The target is the glycogen accumulation regulator GarA from Actinomycetota, or possibly one domain of it.

Target sequence: MSICRSCGHLNQAGANYCSSCGDAMHHSDEVTGTLASVEPVYELGDDLIASLIEGAKNGSALTIVQGGPSAGTSFNLEKDRTSLGRHPASDIFLDDVTVSRRHAEIVREGDEYTISDVGSLNGTYVNHKRSDFEVLKSGDEVQIGKYKLLFLIVTKD

Starting minibinder sequence: SDWTLEEERPFIDKNGTIYVLAILRNEDGSPSIHLTLSPGIYKDGTLIVRFRVEVDGKTYRYLLTIPVEDLVETKSGYLKAKKEPKTVKLKPQ

Computed backbone of the complex, before any changes:
């Protein structure tokens, strides 16, 4: 059950529009800006931390930290170009309707990684800001649809 | 400039390699996560680890200490801290 914020009518869970007044039920998800109020954006449990460390040690610099059961999955970025999207042929396959079939691409040049949005419907966010392209730094959060991924490279002391 | 070191957590893998995961809180409230391969030594029942974070091209160095009795093994085989370590910011070189 969800309550319409416009008129107070009780609607079915998952309703897109209020059955009483016709107002949209999911406005906040579409207009959410670069708010960093989620604290923390993801739970850093032992299993997720272990996945982050192991991924980074093995050159898998991108790890899903939020996005349902796929959290903890790490992806190799050793290719010159790594595609991200809902299309099954994507190098990073993110199977959710909030992800465009061709959503983003990461290009590696030497030790530098750049992420580019390739015309996605919902945009690509780096550290809670919509970005058409961005040079990734270790510790950056990338959001693609419902998925939040952490770009993390081990820094030698 | 306007950030704080919020958490620092040492992790020791099965080979004895020490990592420090550092969580910074930026002025706008966003977290920044740093993972450093860090040198450390065992002395008098205490693990002593140096780690650094790089923010806006500047390097900040820290000394982390934690009693060995406060290191516990996780299911994944890493040792982690069950209590907050003591951490001191080092003077610049």
């Amino acid at each position: 059950m969800s309550i319409c914020r416009s008129c107070g009518h009780l609607n079915q869970a998952g309703a897109n529009y209020c059955s009483s007044c016709g107002d949209a039920m999911h406005h906040s998800d579409e207009v959410t800006g670069t708010l960093a109020s989620v604290e923390p954006v993801y739970e850093l449990g032992d299993d997720l931390i272990a996945s982050l460390i192991e991924g980074a040690k093995n050159g898998s610099a991108l790890t899903i930290v939020q996005g349902g059961p796929s959290a903890g999955t790490s992806f190799n970025l050793e290719k010159d170009r790594t595609s991200l999207g809902r299309h099954p042929a994507s190098d990073i396959f993110l199977d959710d309707v909030t992800v465009s079939r061709r959503h983003a691409e990461i290009v590696r040049e030497g030790d530098e990684y750049t992420i580019s949005d390739v015309g996605s419907l919902n945009g690509t966010y780096v550290n809670h800001k919509r970005s058409d392209f961005e040079v990734l730094k270790s510790g950056d959060e990338v959001q693609i649809g419902k998925y939040k991924l952490l770009f993390l490279i081990v820094t030698k002391d | 400039s306007d950030w704080t070191l919020e958490e620092e957590r040492p992790f020791i893998d099965k080979n004895g390699t020490i990592y420090v995961l550092a969580i910074l809180r930026n002025e706008d409230g966003s977290p920044s996560i740093h993972l450093t391969l860090s040198p450390g030594i065992y002395k008098d029942g205490t693990l002593i680890v140096r780690f650094r974070v790089e923010v806006d091209g500047k390097t900040y160095r820290y000394l982390l200490t934690i009693p060995v009795e406060d290191l516990v093994e996780t299911k994944s085989g890493y040792l982690k801290a069950k209590k907050e370590p003591k951490t001191v910011k080092l003077k610049p070189q």

All the structures and binding outcomes here come from computation, and none has been measured.

What is the expected effect of Y78N on binding? Essentially none is predicted. The binder's Tyr78 lies against Ala50, Ile53 and Glu54 of a target helix and hydrogen-bonds to Glu54, whereas the shorter asparagine only grazes Ala50. The ring's contacts appear dispensable here, and the starting design remains the baseline.

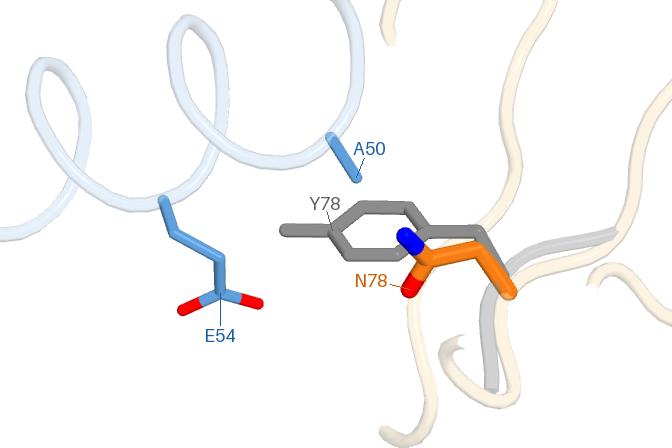
Y78N near Ala50 and Glu54, with the old side chain gray, the new one orange and target residues blue. These views use one predicted model apiece and draw its polar contacts as dashes; the text counts only contacts that most of the models share.

Is the I33A+K80M variant worse at binding than the baseline? Yes, it is predicted to be worse. The binder's Ile33 rests on the target's Tyr42 and Leu150, and its Lys80 forms a salt bridge with Asp46. The variant cannot be placed reliably. Lost hydrophobic bulk, lost charge or both could be responsible.

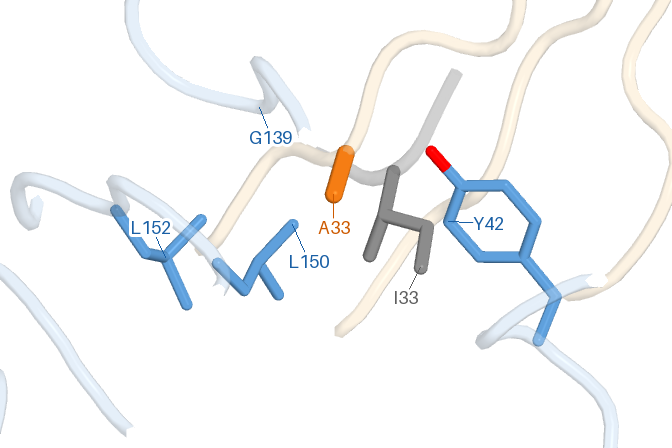
I33A with the target's Tyr42, Leu150 and Leu152.

Does L37Y+R52N make a better binder? No, a poorer one is expected, with no dependable pose. The binder's Leu37 makes backbone hydrogen bonds with the target's Thr155 and Asp157 and packs against Lys156, whose backbone accepts a hydrogen bond from the binder's Arg52. Both mutations may disturb the grip on this end of the target.

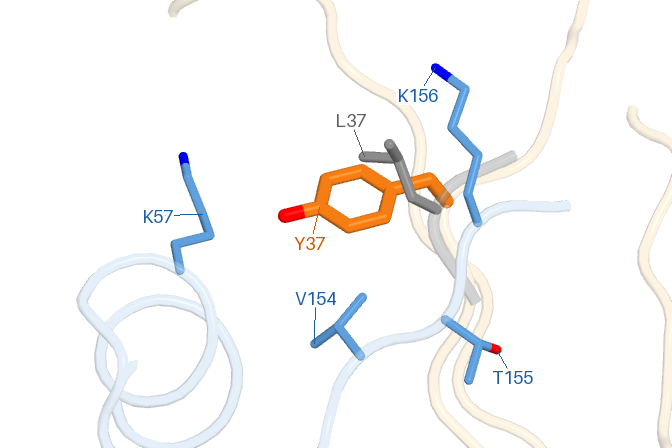
L37Y with the target's Val154, Thr155 and Lys156.

What's the verdict on R25P? Very unfavorable, with much weaker predicted binding. The binder's Arg25 only brushes the target's Glu39, yet the variant has no clear pose. Position 25 lies in a strand, so proline, with its rigid ring and missing backbone NH, probably disrupts the binder's own sheet.

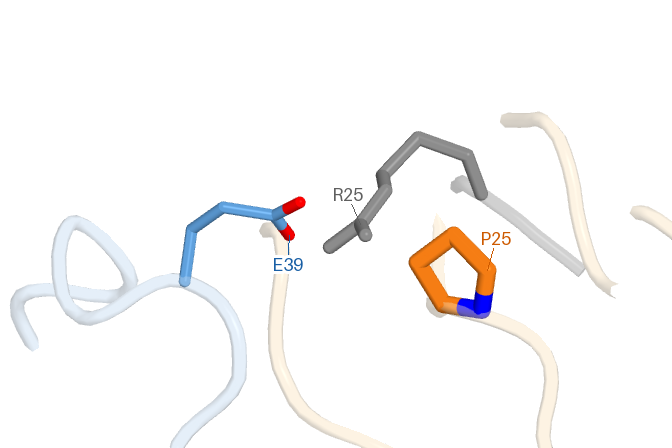
R25P laid onto the earlier pose, near the target's Glu39.

Is it correct that Y19E+R50S outperforms the baseline? No, it is predicted to fall far short, and its placement is uncertain. The binder's Tyr19 covers the target's Ile53, Lys57 and Val154, while its Arg50 hardly reaches Asp157. Putting a carboxylate on that largely nonpolar patch is the likelier problem, though the pair leaves this unproven.

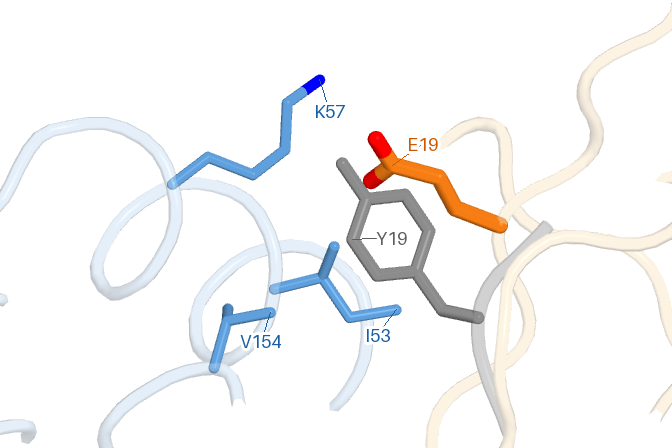
Y19E laid onto the earlier pose, with the target's Ile53, Lys57 and Val154.

How should F11Y affect binding? It is expected to enhance it greatly. Like phenylalanine, the binder's Tyr11 packs against the target's Ile49 and Ile53, but its hydroxyl adds a hydrogen bond to Asp46. That apparently outweighs the loss of a salt bridge between the binder's Arg61 and Asp157. This variant becomes the baseline.

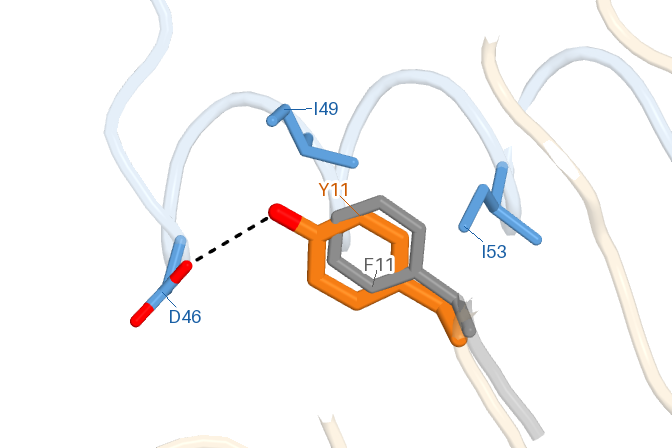
F11Y with the target's Asp46, Ile49 and Ile53.

Does Y19Q+L37V bind worse than this new baseline? Yes, far worse in the prediction, with no trustworthy pose. Glutamine removes the binder's ring from the target's Ile53 and Lys57, and valine shortens the side chain against Lys156. Even an uncharged substitute may be too polar at position 19, but the two effects cannot be separated.

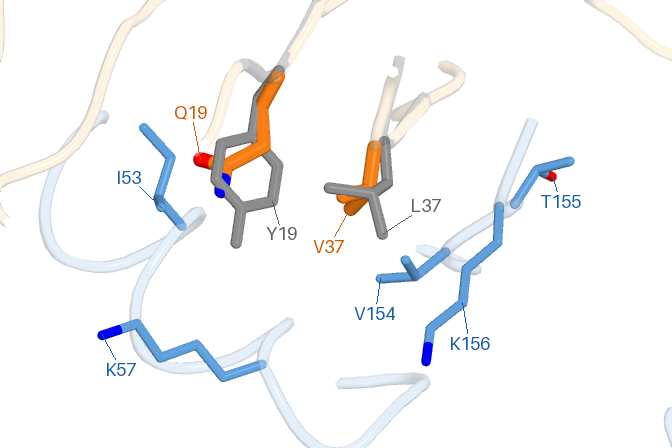
Y19Q+L37V with the target's Ile53, Lys57, Thr155 and Lys156.

Is the Y19D+L37Y version a better binder? No, it is modelled as a much poorer one, again without a settled pose. The same binder positions change, and aspartate is short, charged and ill suited to covering the target's Ile53. The accompanying tyrosine beside Lys156 may share the blame.

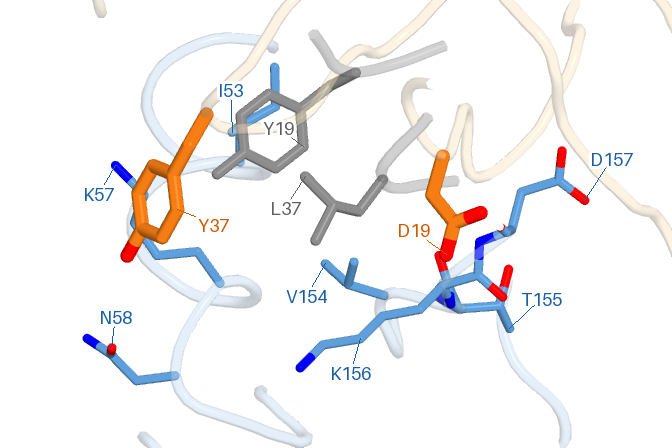
Y19D+L37Y laid onto the earlier pose, with the target's Ile53, Lys57 and Lys156.

What's the verdict on R50A+K80R? Neutral, with predicted binding about unchanged. The binder's Arg80 keeps lysine's packing and salt bridge with the target's Asp46, suggesting that either positive residue serves, and position 50 still only skims Asp157. Hydrogen bonds from the binder's Arg52 to Lys156 and Ser76 to Asp47 disappear at little apparent cost. The baseline stays.

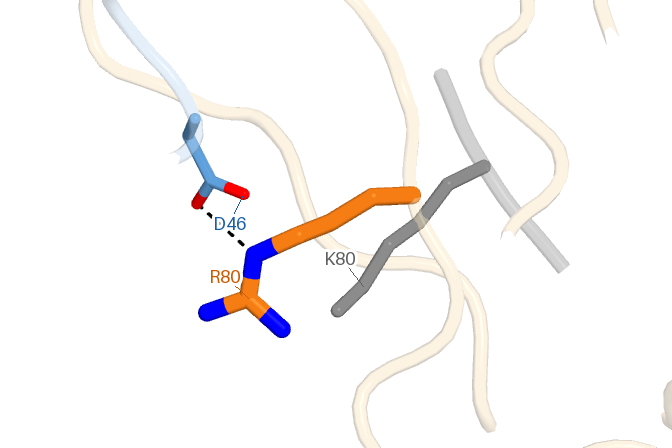
K80R with the target's Asp46.

Would it be correct to say that L37Y+Y78F beats the baseline? No, it is computed to underperform badly. The binder's Tyr37 retains leucine's contacts, and Phe78 packs on the target helix but cannot hydrogen-bond to Glu54. Elsewhere, the binder's Ile23 gains contact with Tyr42, but Tyr11 loses its bond to Asp46, and Arg9 and Leu21 leave Ile49. Since Y78N gave up the Glu54 bond harmlessly, these wider losses may matter more.

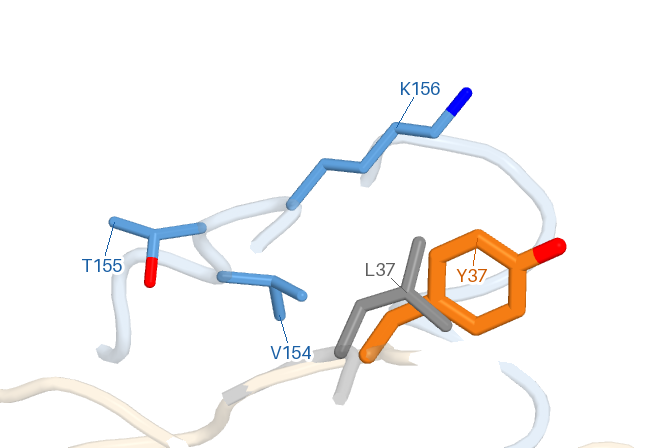
L37Y with the target's Val154, Thr155 and Lys156.

What effect is expected from Y11R+E73L? Binding is predicted to improve. The binder's Arg11 turns the hydrogen bond with the target's Asp46 into a salt bridge, while its long aliphatic stem still lies on Ile49 and Ile53. Position 73 has no lasting target contact before or after, so arginine is the likelier cause, though it is not tested alone. Both mutations enter the baseline.

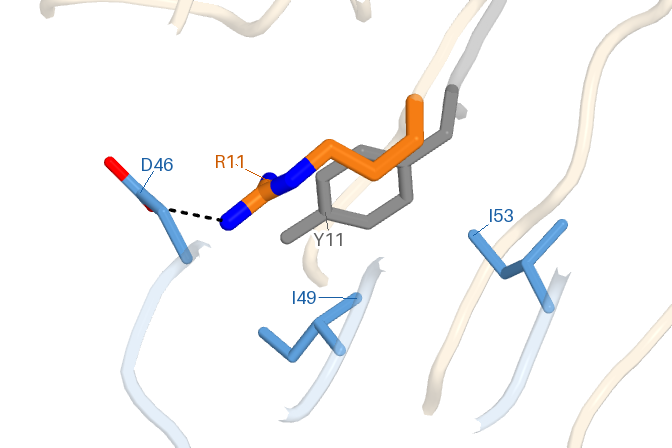
Y11R with the target's Asp46, Ile49 and Ile53.

Is R52H+Y78I worse at binding? Yes, it is predicted to be much worse, and no reliable pose emerges. In this baseline the binder's Arg52 touches the target's Thr155, hydrogen-bonds to the Lys156 backbone and forms a salt bridge with Asp157. Shorter, mostly neutral histidine is unlikely to do all that. Isoleucine at 78 also forfeits the bond to Glu54 and may fit the helix poorly.

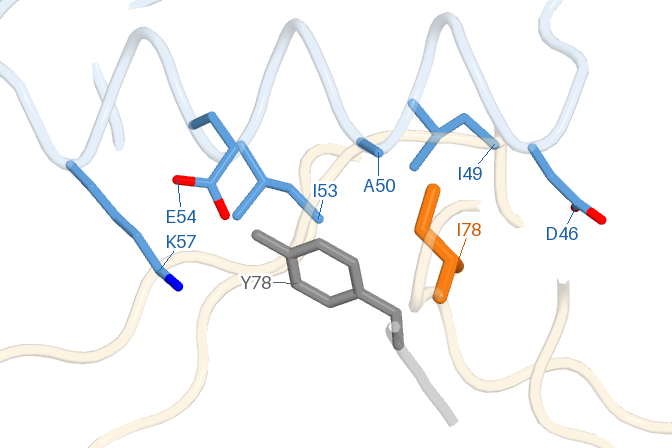
Y78I laid onto the earlier pose, with the target's Ala50, Ile53 and Glu54.

Does D13A give a better binder? No, a far poorer one is expected. The binder's Asp13 only just reaches the target's Lys57 in this baseline, although they form a salt bridge in the starting design. Alanine makes no stable contact, and the pose moves. The negative charge may help orient the binder more than its light contact suggests.

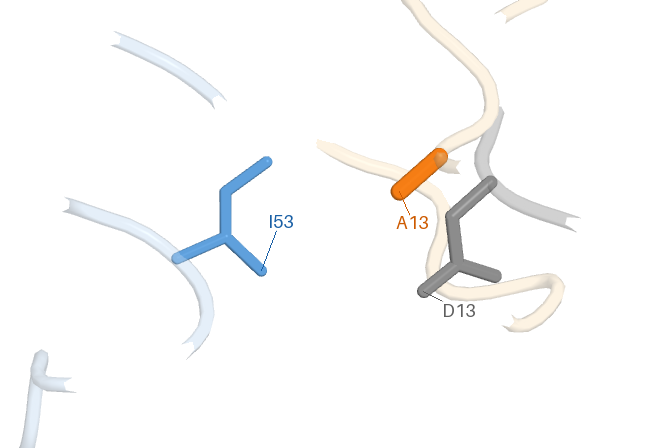
D13A near the target's Ile53, with the old binder laid onto the new pose.

What's the verdict on E7S+S38A? Favorable, as predicted binding improves. Neither binder position, 7 in a strand or 38 in a loop, holds a target contact before or after. The pose shifts and the binder's Val88 comes to rest on the target's Ile3, but the contacts do not reveal how either mutation brings this about. Both are carried forward.

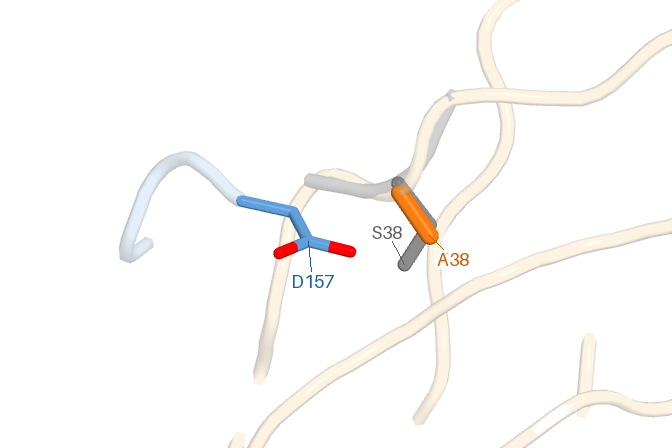
S38A near the target's Asp157, with the old binder laid onto the new pose.

Is it correct that A22S outperforms the baseline? No, it is predicted to do far worse, with no convincing pose. The binder's Ala22 has no persistent target contact, so the contacts offer no explanation. A polar hydroxyl may unsettle the binder's own packing around this strand.

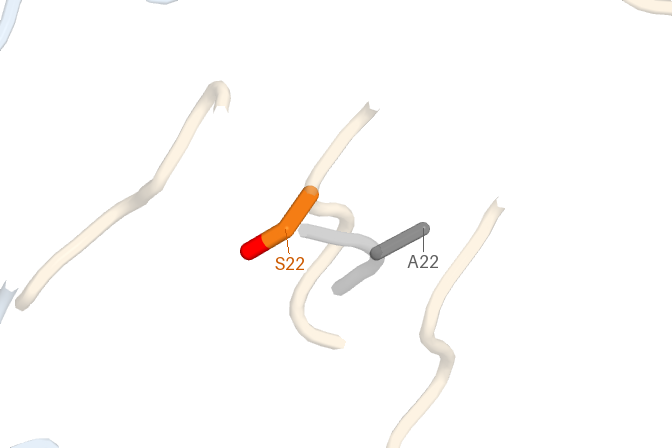
A22S laid onto the earlier pose, with no target residue close enough to draw.

What should F51W do to binding? It is expected to make little difference. Either ring at binder position 51 only grazes the target's Asp157, so the extra bulk appears to add nothing. The binder's Val88 loses its contact with Ile3 without evident cost, and the baseline is retained.

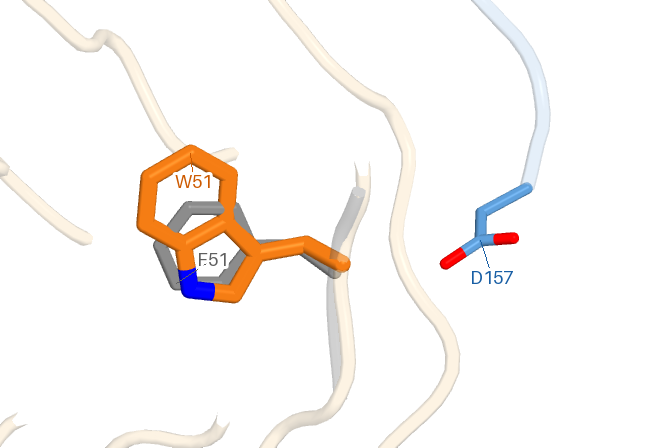
F51W with the target's Asp157.

Is I23F+R50W worse than the baseline? Yes, far worse by prediction, and it cannot be positioned with confidence. The binder's Ile23 packs against the target's Leu44, and its Arg50 now hydrogen-bonds to the backbone of Cys7. Either large ring could crowd the interface, and tryptophan probably cannot reproduce that bond.

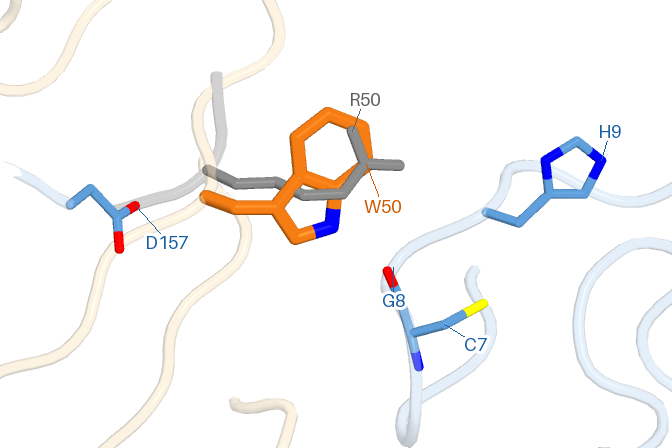
R50W laid onto the earlier pose, with the target's Cys7, Gly8, His9 and Asp157.

The best design overall carries E7S+F11R+S38A+E73L. It has a confidently modelled interface and is predicted to bind far better than the starting design.

Final sequence: SDWTLESERPRIDKNGTIYVLAILRNEDGSPSIHLTLAPGIYKDGTLIVRFRVEVDGKTYRYLLTIPVEDLVLTKSGYLKAKKEPKTVKLKPQ

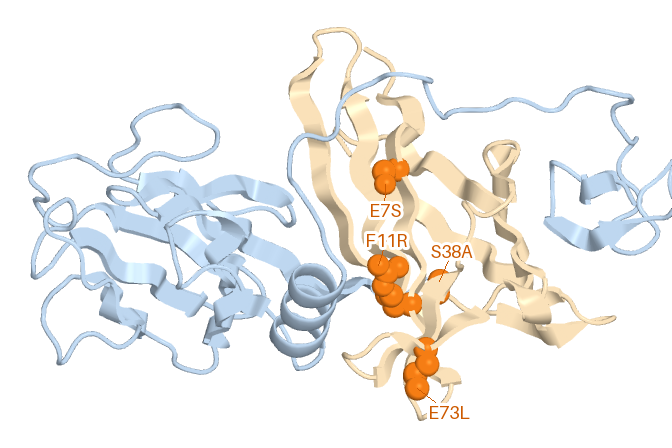
The final complex, with the target pale blue, the binder pale orange and side chains that differ from the start as orange spheres.

Along the target's helix, the predictions favor nonpolar cover flanked by complementary charges. Binder position 11 does best with a side chain that lies on Ile49 and Ile53 while bonding to Asp46, as tyrosine and arginine do. Lysine or arginine at 80 also pairs with Asp46, and Asp13 and Tyr19 are worth keeping against Lys57. Position 78 tolerates asparagine, at least in the starting design.

Near the target's C-terminus, the predictions favor keeping the binder's hydrophobic Ile33 on Tyr42 and Leu150, and Leu35 on Ile53, Leu152 and Val154. The backbones of Leu35 and Leu37 pair with this end of the target, and the binder's Arg52 supplies a positive partner for Asp157.

The clearest things to avoid are alanine at binder position 13, serine at 22 and proline at 25. Polar replacements for Tyr19, substitutions of Leu37 or Arg52, and large rings at 23 and 50 also look unfavorable, although that evidence comes only from paired mutations.